# Mutating a minibinder against a Rho-binding antiterminator

A helical tyrosine, with its broad ring and polar tip, is the most distinctive residue of the site examined here. It belongs to the target, a Rho-binding antiterminator from Cytophagales, which is paired with an 81-residue minibinder. All structures and changes in binding come from prediction, not from experiment.

Target sequence: MKITKRTGPSLLKVEKPYKPISCSFYDYLEAYIIEGSSHKVIYKNEKGSVETIYVKLYDLKTTSGEEFLYLDNGTALRLDKLIGIDEILVDQFPKTC

Starting binder: SEEERKLLREFLMALLEAMMKSPKEVKRVVKEYRERLKAIGSEEVRELIRLMEEVERMPEEEAMRMGRVVLRMIMRILRAQ

Modelled complex:
């Protein structure tokens, strides 16, 4: 039995893997931290709801293989919950560097 | 200098925005800020200015890739304080 190749659009999508964000977007996060002003941060909270806040980005740290963005309101946001900053969306970045 | 650091922060944000738009915008932003940085002309940004001159001369195709290199150099300079 052989695997059949498919061309064109797939009707079934593989579930999105939980993966680190694009390294290109990581560079943007570092730049925002260095620049130091407040930005609109859009993220998915623990209940799965989308929230929007205006905060400064404070730091980036990796703990046990997970990457966290620290916001100046005291929140540590795991990067897979981040949706966008200002007008820039995480999904706009390719997964590869 | 503080004037130069403020300019570098402005350049950082402008470069991020340009990279989301197009290689043409990257080259435009690099040219504008190179002229402004050269007017101040500190030793700390000498290598950065040299790199920016290279970006201005290269094809648009390569300018997008080099935009990240420029971005990282700006951040390195700003962190060194």
């Amino acid at each position: 039995m052989k695997i059949t190749k498919r061309t064109g659009p797939s009707l079934l999508k593989v579930e999105k893997p939980y993966k680190p964000i694009s390294c290109s977007f990581y560079d943007y996060l570092e730049a925002y931290i260095i620049e130091g002003s407040s930005h609109k941060v859009i993220y998915k909270n623990e209940k799965g709801s989308v929230e929007t806040i205006y905060v400064k980005l404070y730091d980036l740290k990796t703990t046990s293989g997970e990457e966290f963005l620290y916001l100046d309101n005291g929140t540590a946001l795991r990067l897979d919950k981040l949706i966008g900053i200002d007008e820039i969306l995480v999904d706009q970045f390719p997964k590869t560097c | 200098s503080e004037e130069e650091r403020k300019l570098l922060r402005e350049f950082l944000m402008a470069l991020l925005e340009a990279m989301m738009k197009s290689p043409k915008e990257v080259k435009r932003v690099v040219k504008e800020y190179r002229e402004r940085l050269k007017a101040i002309g500190s030793e700390e940004v000498r290598e950065l200015i040299r790199l920016m001159e290279e970006v201005e001369r290269m094809p648009e195709e390569e300018a997008m890739r080099m935009g990240r290199v420029v971005l990282r150099m700006i951040m390195r300079i700003l962190r060194a304080q």

On the target, that tyrosine, Y28, forms a nonpolar surface with A31, Y32, I34 and the loop residues I88 and F93, bordered by acidic D27, E30 and E35. The starting binder meets it with R9, L12, M13, L16 and M20 from helix 1, and R68, R72, M75, L78 and R79 from helix 4. Each round mutates the template, meaning the best design so far.

## Round 1: R9K, M75H and R79M

Together, R9K, M75H and R79M are predicted to diminish binding greatly, and the template stays. In the template, R9 lies against target E35, M75 covers target E30, A31 and I34, and R79 forms a salt bridge with E30. The mutant cannot be placed reliably. Losing that bridge and making position 75 more polar are plausible costs, but the mutations' effects cannot be separated.

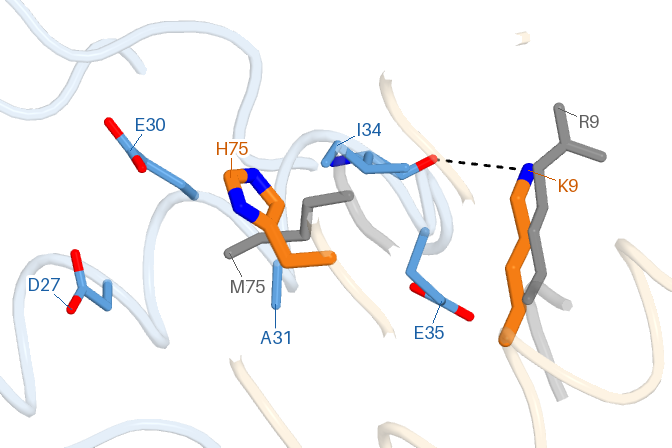
M75H and R9K, with old side chains in gray, new ones in orange, and target D27, E30, A31, I34 and E35 in blue. Throughout, dashed lines are the polar contacts of just the one model drawn; the text goes by what most predictions agree on, which may be fewer bonds.

## Round 2: M20V

M20V is predicted to boost binding and enters the template. On helix 1, methionine reaches target Y28, I88, Q92 and F93, whereas valine touches only Y28 and I88. Binder L16 also gains contact with target Y32. The shorter side chain may let the helix settle more comfortably against the target.

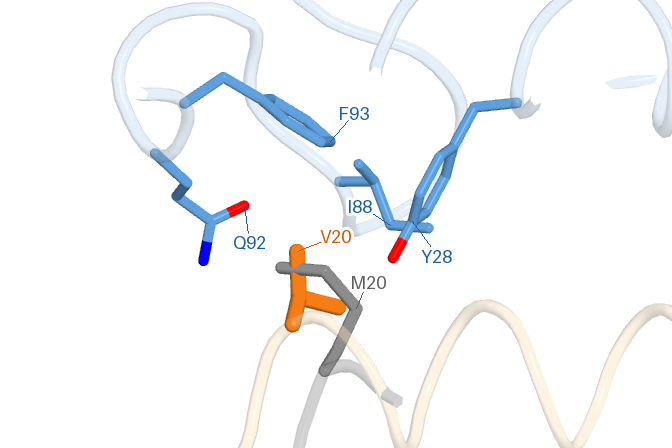
M20V beside target Y28, I88, Q92 and F93.

## Round 3: R68N

R68N scores about level with the template and is not kept. The helix 4 arginine touches target S24 and forms a salt bridge with D27, while asparagine makes no lasting contact. The bridge apparently adds little, as is common when water competes for both charges.

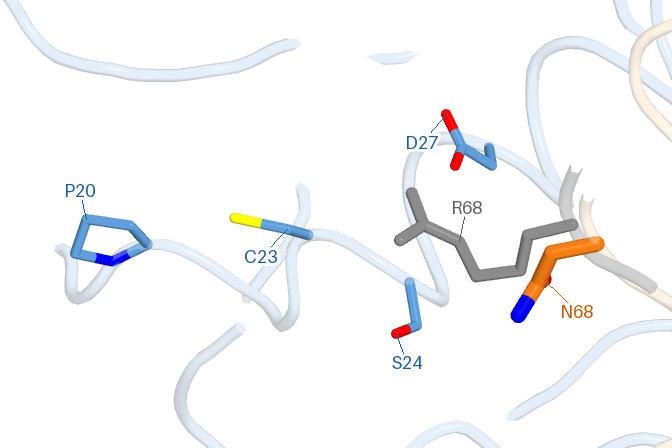
R68N near target P20, C23, S24 and D27.

## Round 4: M75L

The calculation disfavors M75L, so methionine remains. Leucine preserves the contacts with target A31 and I34 but loses the one with E30. Both side chains are nonpolar, which suggests that methionine's longer, unbranched shape spans this patch better.

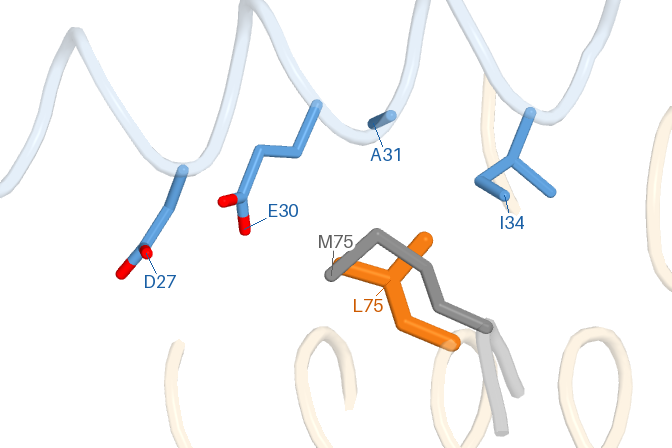
M75L facing target D27, E30, A31 and I34.

## Round 5: M19K, R68P and L78F

The combination of M19K, R68P and L78F scores far below the template and is dropped. Beforehand, M19 touches target Y28, R68 pairs with target D27, and L78 rests on target I34; afterward, no dependable complex emerges. A charge beside the ring, a helix-breaking proline and extra bulk at I34 could each contribute.

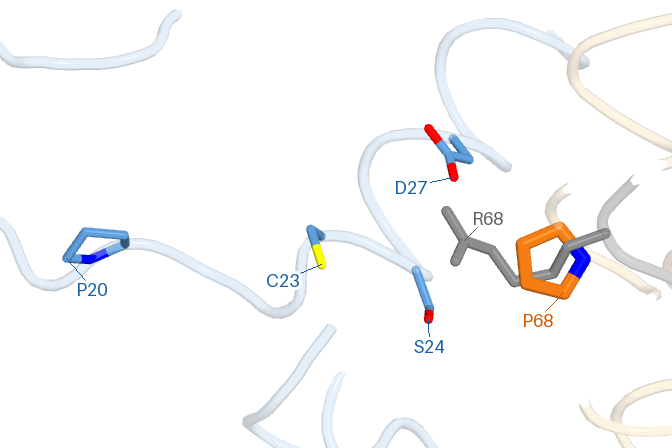
R68P with target P20, C23, S24 and D27.

## Round 6: L16R

L16R is expected to hurt binding severely and is discarded. The helix 1 leucine nestles among target Y28, A31 and Y32 and makes a backbone hydrogen bond to Y28. With arginine, the binder's position becomes uncertain, probably because this nonpolar hollow offers little compensation for burying a charge.

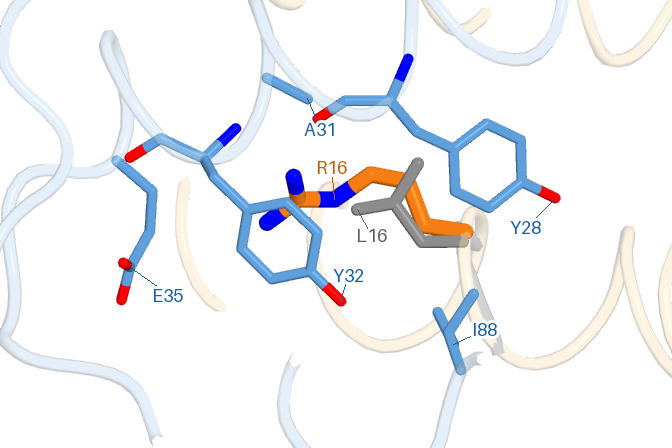
L16R, laid onto the earlier design's pose, among target Y28, A31, Y32, E35 and I88.

## Round 7: R68W, M75S and L78A

A variant carrying R68W, M75S and L78A is predicted to bind far worse, leaving the template unchanged. The original residues meet target S24, D27, E30, A31 and I34, but the variant has no trustworthy placement. Serine and alanine remove nonpolar surface from helix 4 and tryptophan adds bulk, though none can be blamed individually.

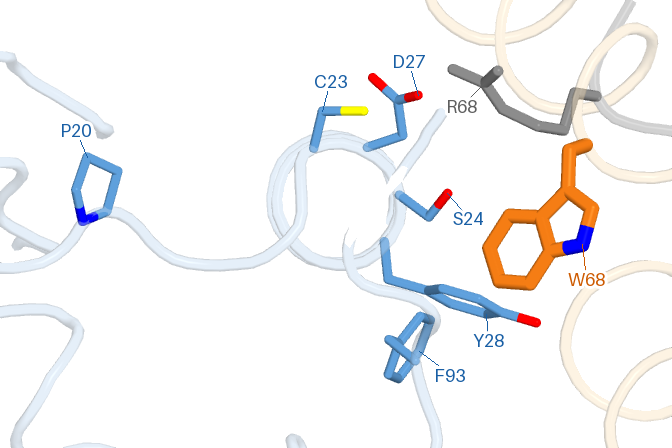
R68W near target S24, D27, Y28 and F93.

## Round 8: L71F

L71F is favored by the calculation and is carried forward. Leucine on helix 4 touches target D27, whereas phenylalanine reaches target Y28 and A31. Binder L16 gains target F93 but loses A31 and its hydrogen bond to Y28, and binder R68 leaves target S24. Setting an aromatic ring against the tyrosine and alanine seems to outweigh those losses.

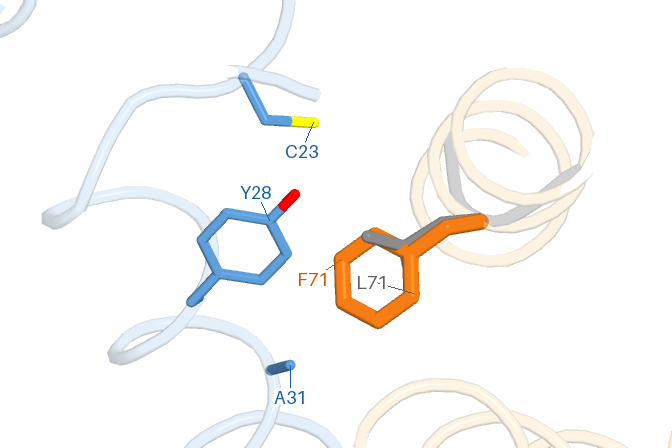
L71F, with the old binder laid onto the new pose, beside target C23, Y28 and A31.

## Round 9: R9K, L16M and M52L

With R9K, L16M and M52L, the design scores above the template and replaces it. Lysine keeps arginine's contact with target E35, and position 52 on helix 3 has no stable target contact in either form. Where L16 touches target Y28, Y32 and F93, methionine meets Y28, A31 and Y32 and restores the backbone hydrogen bond to Y28. Binder V20 trades target Q92 for F93, and F71 adds target D27. The flexible methionine is a plausible contributor, but this round alone cannot assign credit.

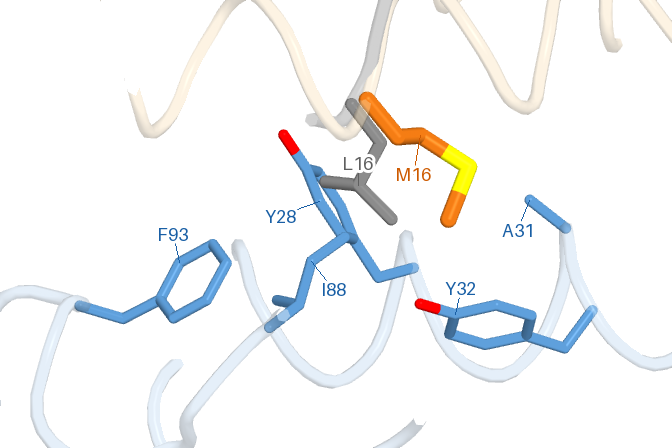
L16M among target Y28, A31, Y32, I88 and F93.

## Round 10: M19F

M19F is predicted to diminish binding and is set aside. Methionine on helix 1 leans against target Y28, which phenylalanine only grazes. A rigid ring at this position may be unable to follow the path that the flexible chain takes to the tyrosine.

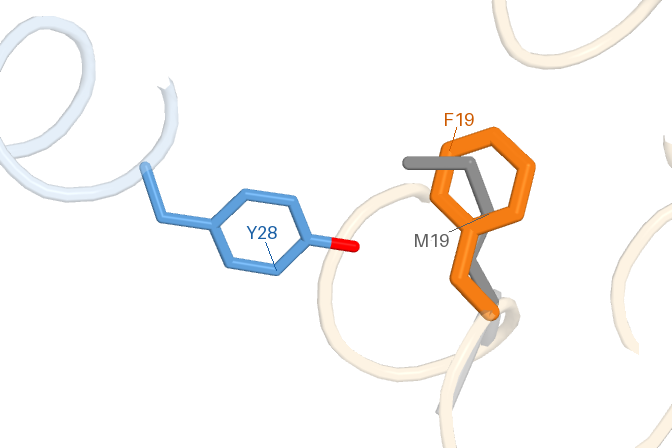
M19F next to target Y28.

## Round 11: M75R

The calculation strongly disfavors M75R, and the template stands. Arginine keeps target I34, forms salt bridges with D27 and E30, and hydrogen bonds to the D27 backbone; binder R68 also pairs with D27. However, both position 75 and binder M16 lose target A31, and M16 loses its hydrogen bond to Y28. The new charge pairs appear to be a poor exchange for close nonpolar contact.

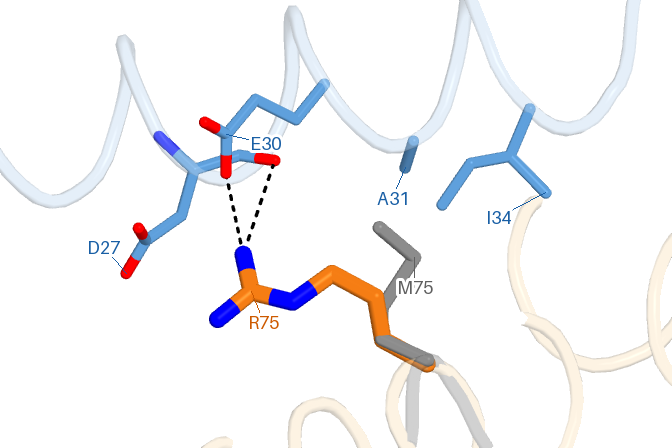
M75R opposite target D27, E30, A31 and I34.

## Round 12: M16R

M16R scores far below the template and is not adopted. Methionine's fit against target Y28, A31 and Y32 gives way to a complex that cannot be modelled with confidence. As in round 6, the likely difficulty is a charged group in a nonpolar recess.

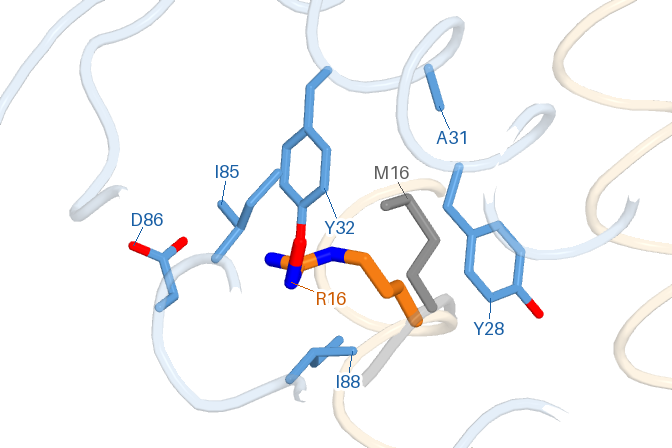
M16R with target Y28, A31, Y32, I85, D86 and I88.

## Round 13: V20L

The V20L mutant is predicted to bind much worse, so valine stays. Leucine retains valine's contacts with target I88 and F93 and adds Y28. Meanwhile, binder M16 picks up target I88 and loses both A31 and its hydrogen bond to Y28. In keeping with round 2, a longer side chain here seems to disturb the seating of helix 1.

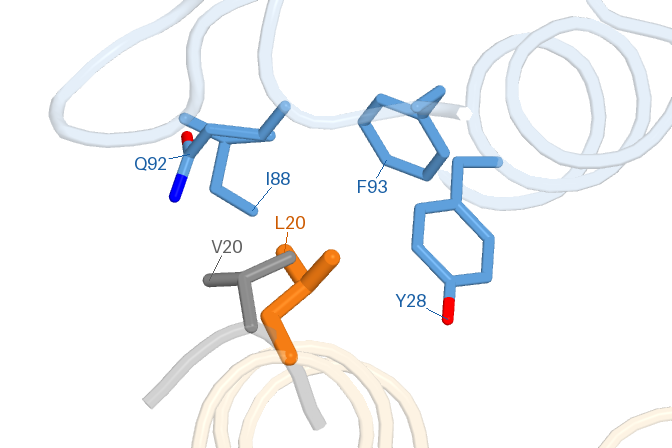
V20L alongside target Y28, I88, Q92 and F93.

## Round 14: V20R

V20R is expected to hurt binding greatly and is rejected. Arginine keeps target I88, exchanges F93 for Y28, and hydrogen bonds to the backbone of target E87. Binder R68 gains a salt bridge with target D27, but M16 loses target A31. The added polar contacts apparently cannot offset the poor fit of a long side chain.

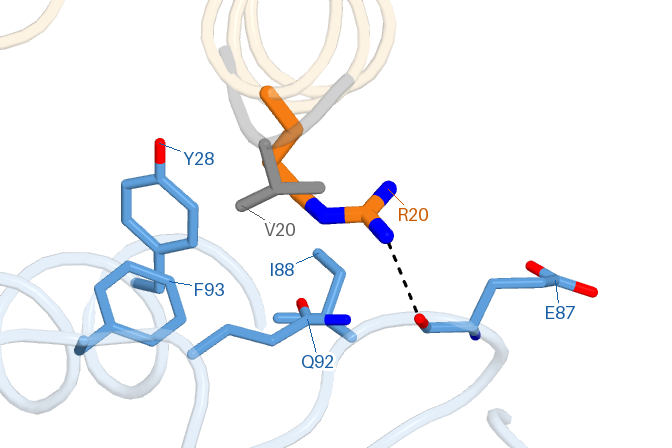
V20R near target Y28, E87, I88, Q92 and F93.

## Round 15: R79Q

R79Q scores below the template, which keeps its arginine. Glutamine on helix 4 still touches target I34 but, being neutral, cannot form the salt bridge with E30. Binder M16 also shifts from target A31 to I88 and loses its hydrogen bond. This charge pair seems more valuable than the one removed in round 3.

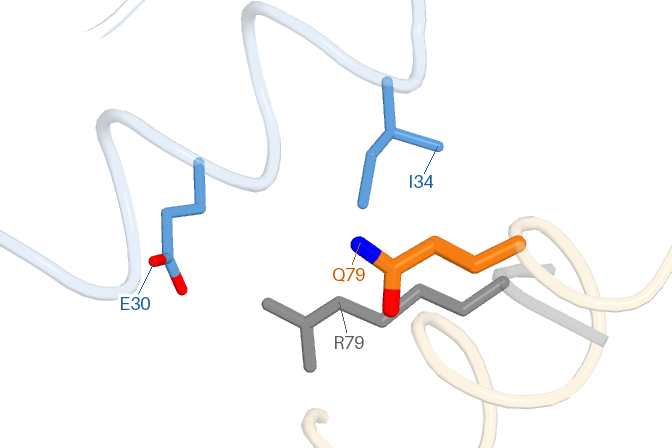
R79Q facing target E30 and I34.

## Round 16: E17Y

E17Y is disfavored by the calculation and goes no further. The helix 1 glutamate only brushes target E87 and I88, while tyrosine lies against both and hydrogen bonds to target D86. Binder V20 loses target F93, and M16 swaps target A31 for I88 and gives up its hydrogen bond. Engaging the loop may draw helix 1 away from a better fit.

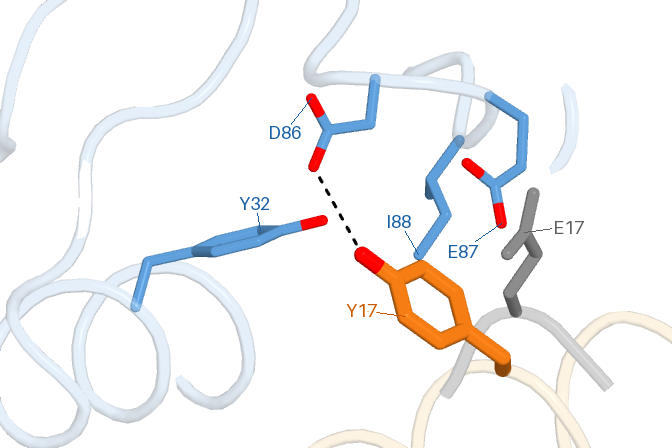
E17Y beside target Y32, D86, E87 and I88.

## Round 17: L12F

L12F is predicted to diminish binding sharply, and leucine is retained. Leucine on helix 1 touches target A31, and phenylalanine extends to E35 as well. Yet binder M13 and M16 both lose A31, with M16 gaining target I88 and losing its hydrogen bond. The larger ring probably props the helix away from the small alanine.

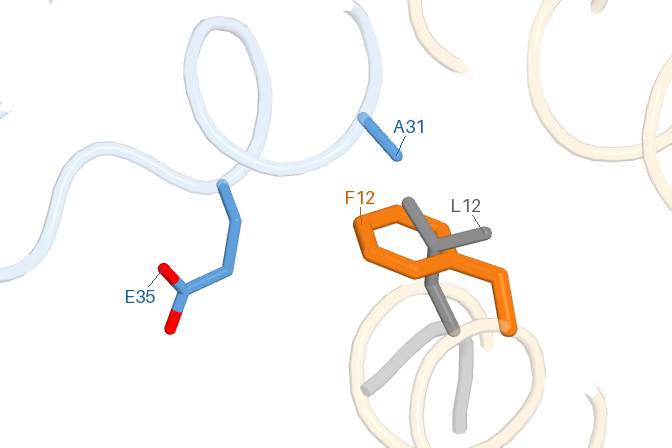
L12F with target A31 and E35.

## Round 18: M16L

The reversion M16L is predicted to bind worse, so the template holds. Leucine touches target Y28, Y32, I88 and F93, but lacks methionine's A31 contact and hydrogen bond to Y28. Binder K9 gains a hydrogen bond to the backbone of target I34, while R79 loses contact with I34. Because K9 and L52 remain, this comparison isolates a predicted benefit of methionine at position 16.

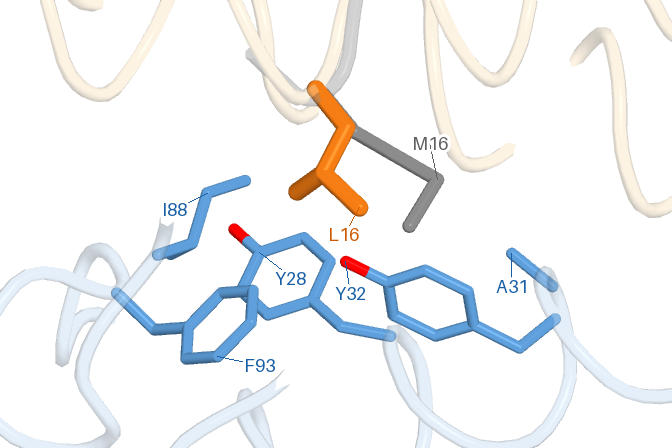
M16L among target Y28, A31, Y32, I88 and F93.

## The design with R9K, L16M, M20V, M52L and L71F

The best design overall is the template from round 9. It is predicted to bind far better than the starting binder, and its interface is modelled with confidence.

Final binder: SEEERKLLKEFLMALMEAMVKSPKEVKRVVKEYRERLKAIGSEEVRELIRLLEEVERMPEEEAMRMGRVVFRMIMRILRAQ

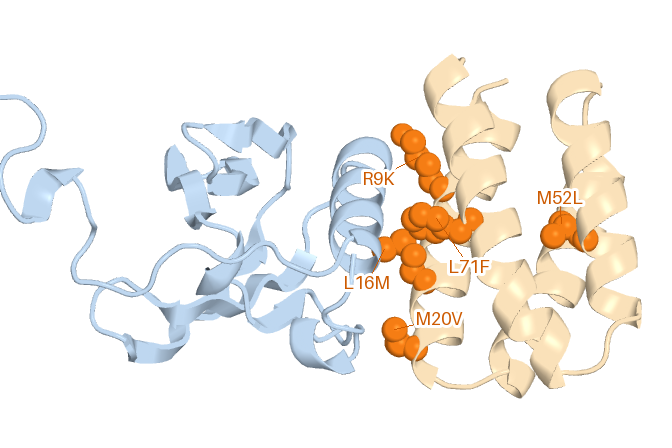
The whole final complex, with the target in pale blue, the binder in pale orange, and side chains that differ from the start as orange spheres.

## What this target wants from a binder

The predictions favor close nonpolar coverage of target Y28, A31, Y32 and I34. On binder helix 1, this means methionine at 16 and 19, leucine in preference to phenylalanine at 12, and a compact valine at 20, facing target I88 and F93. On helix 4, it means an aromatic ring at 71, methionine at 75, and a positive charge at 79 to pair with target E30. Binder K9, M13 and L78 complete the interface, although none is tested alone, and the charge at 68 appears dispensable.

The predictions disfavor arginine at binder positions 16, 20 and 75, longer side chains at 20, and the aromatic replacements tried at 12, 17 and 19. Several disfavored mutants gain contacts while binder M16 loses target A31, so preserving the fit around that alanine and Y28 is expected to serve better than adding polar contacts at its expense.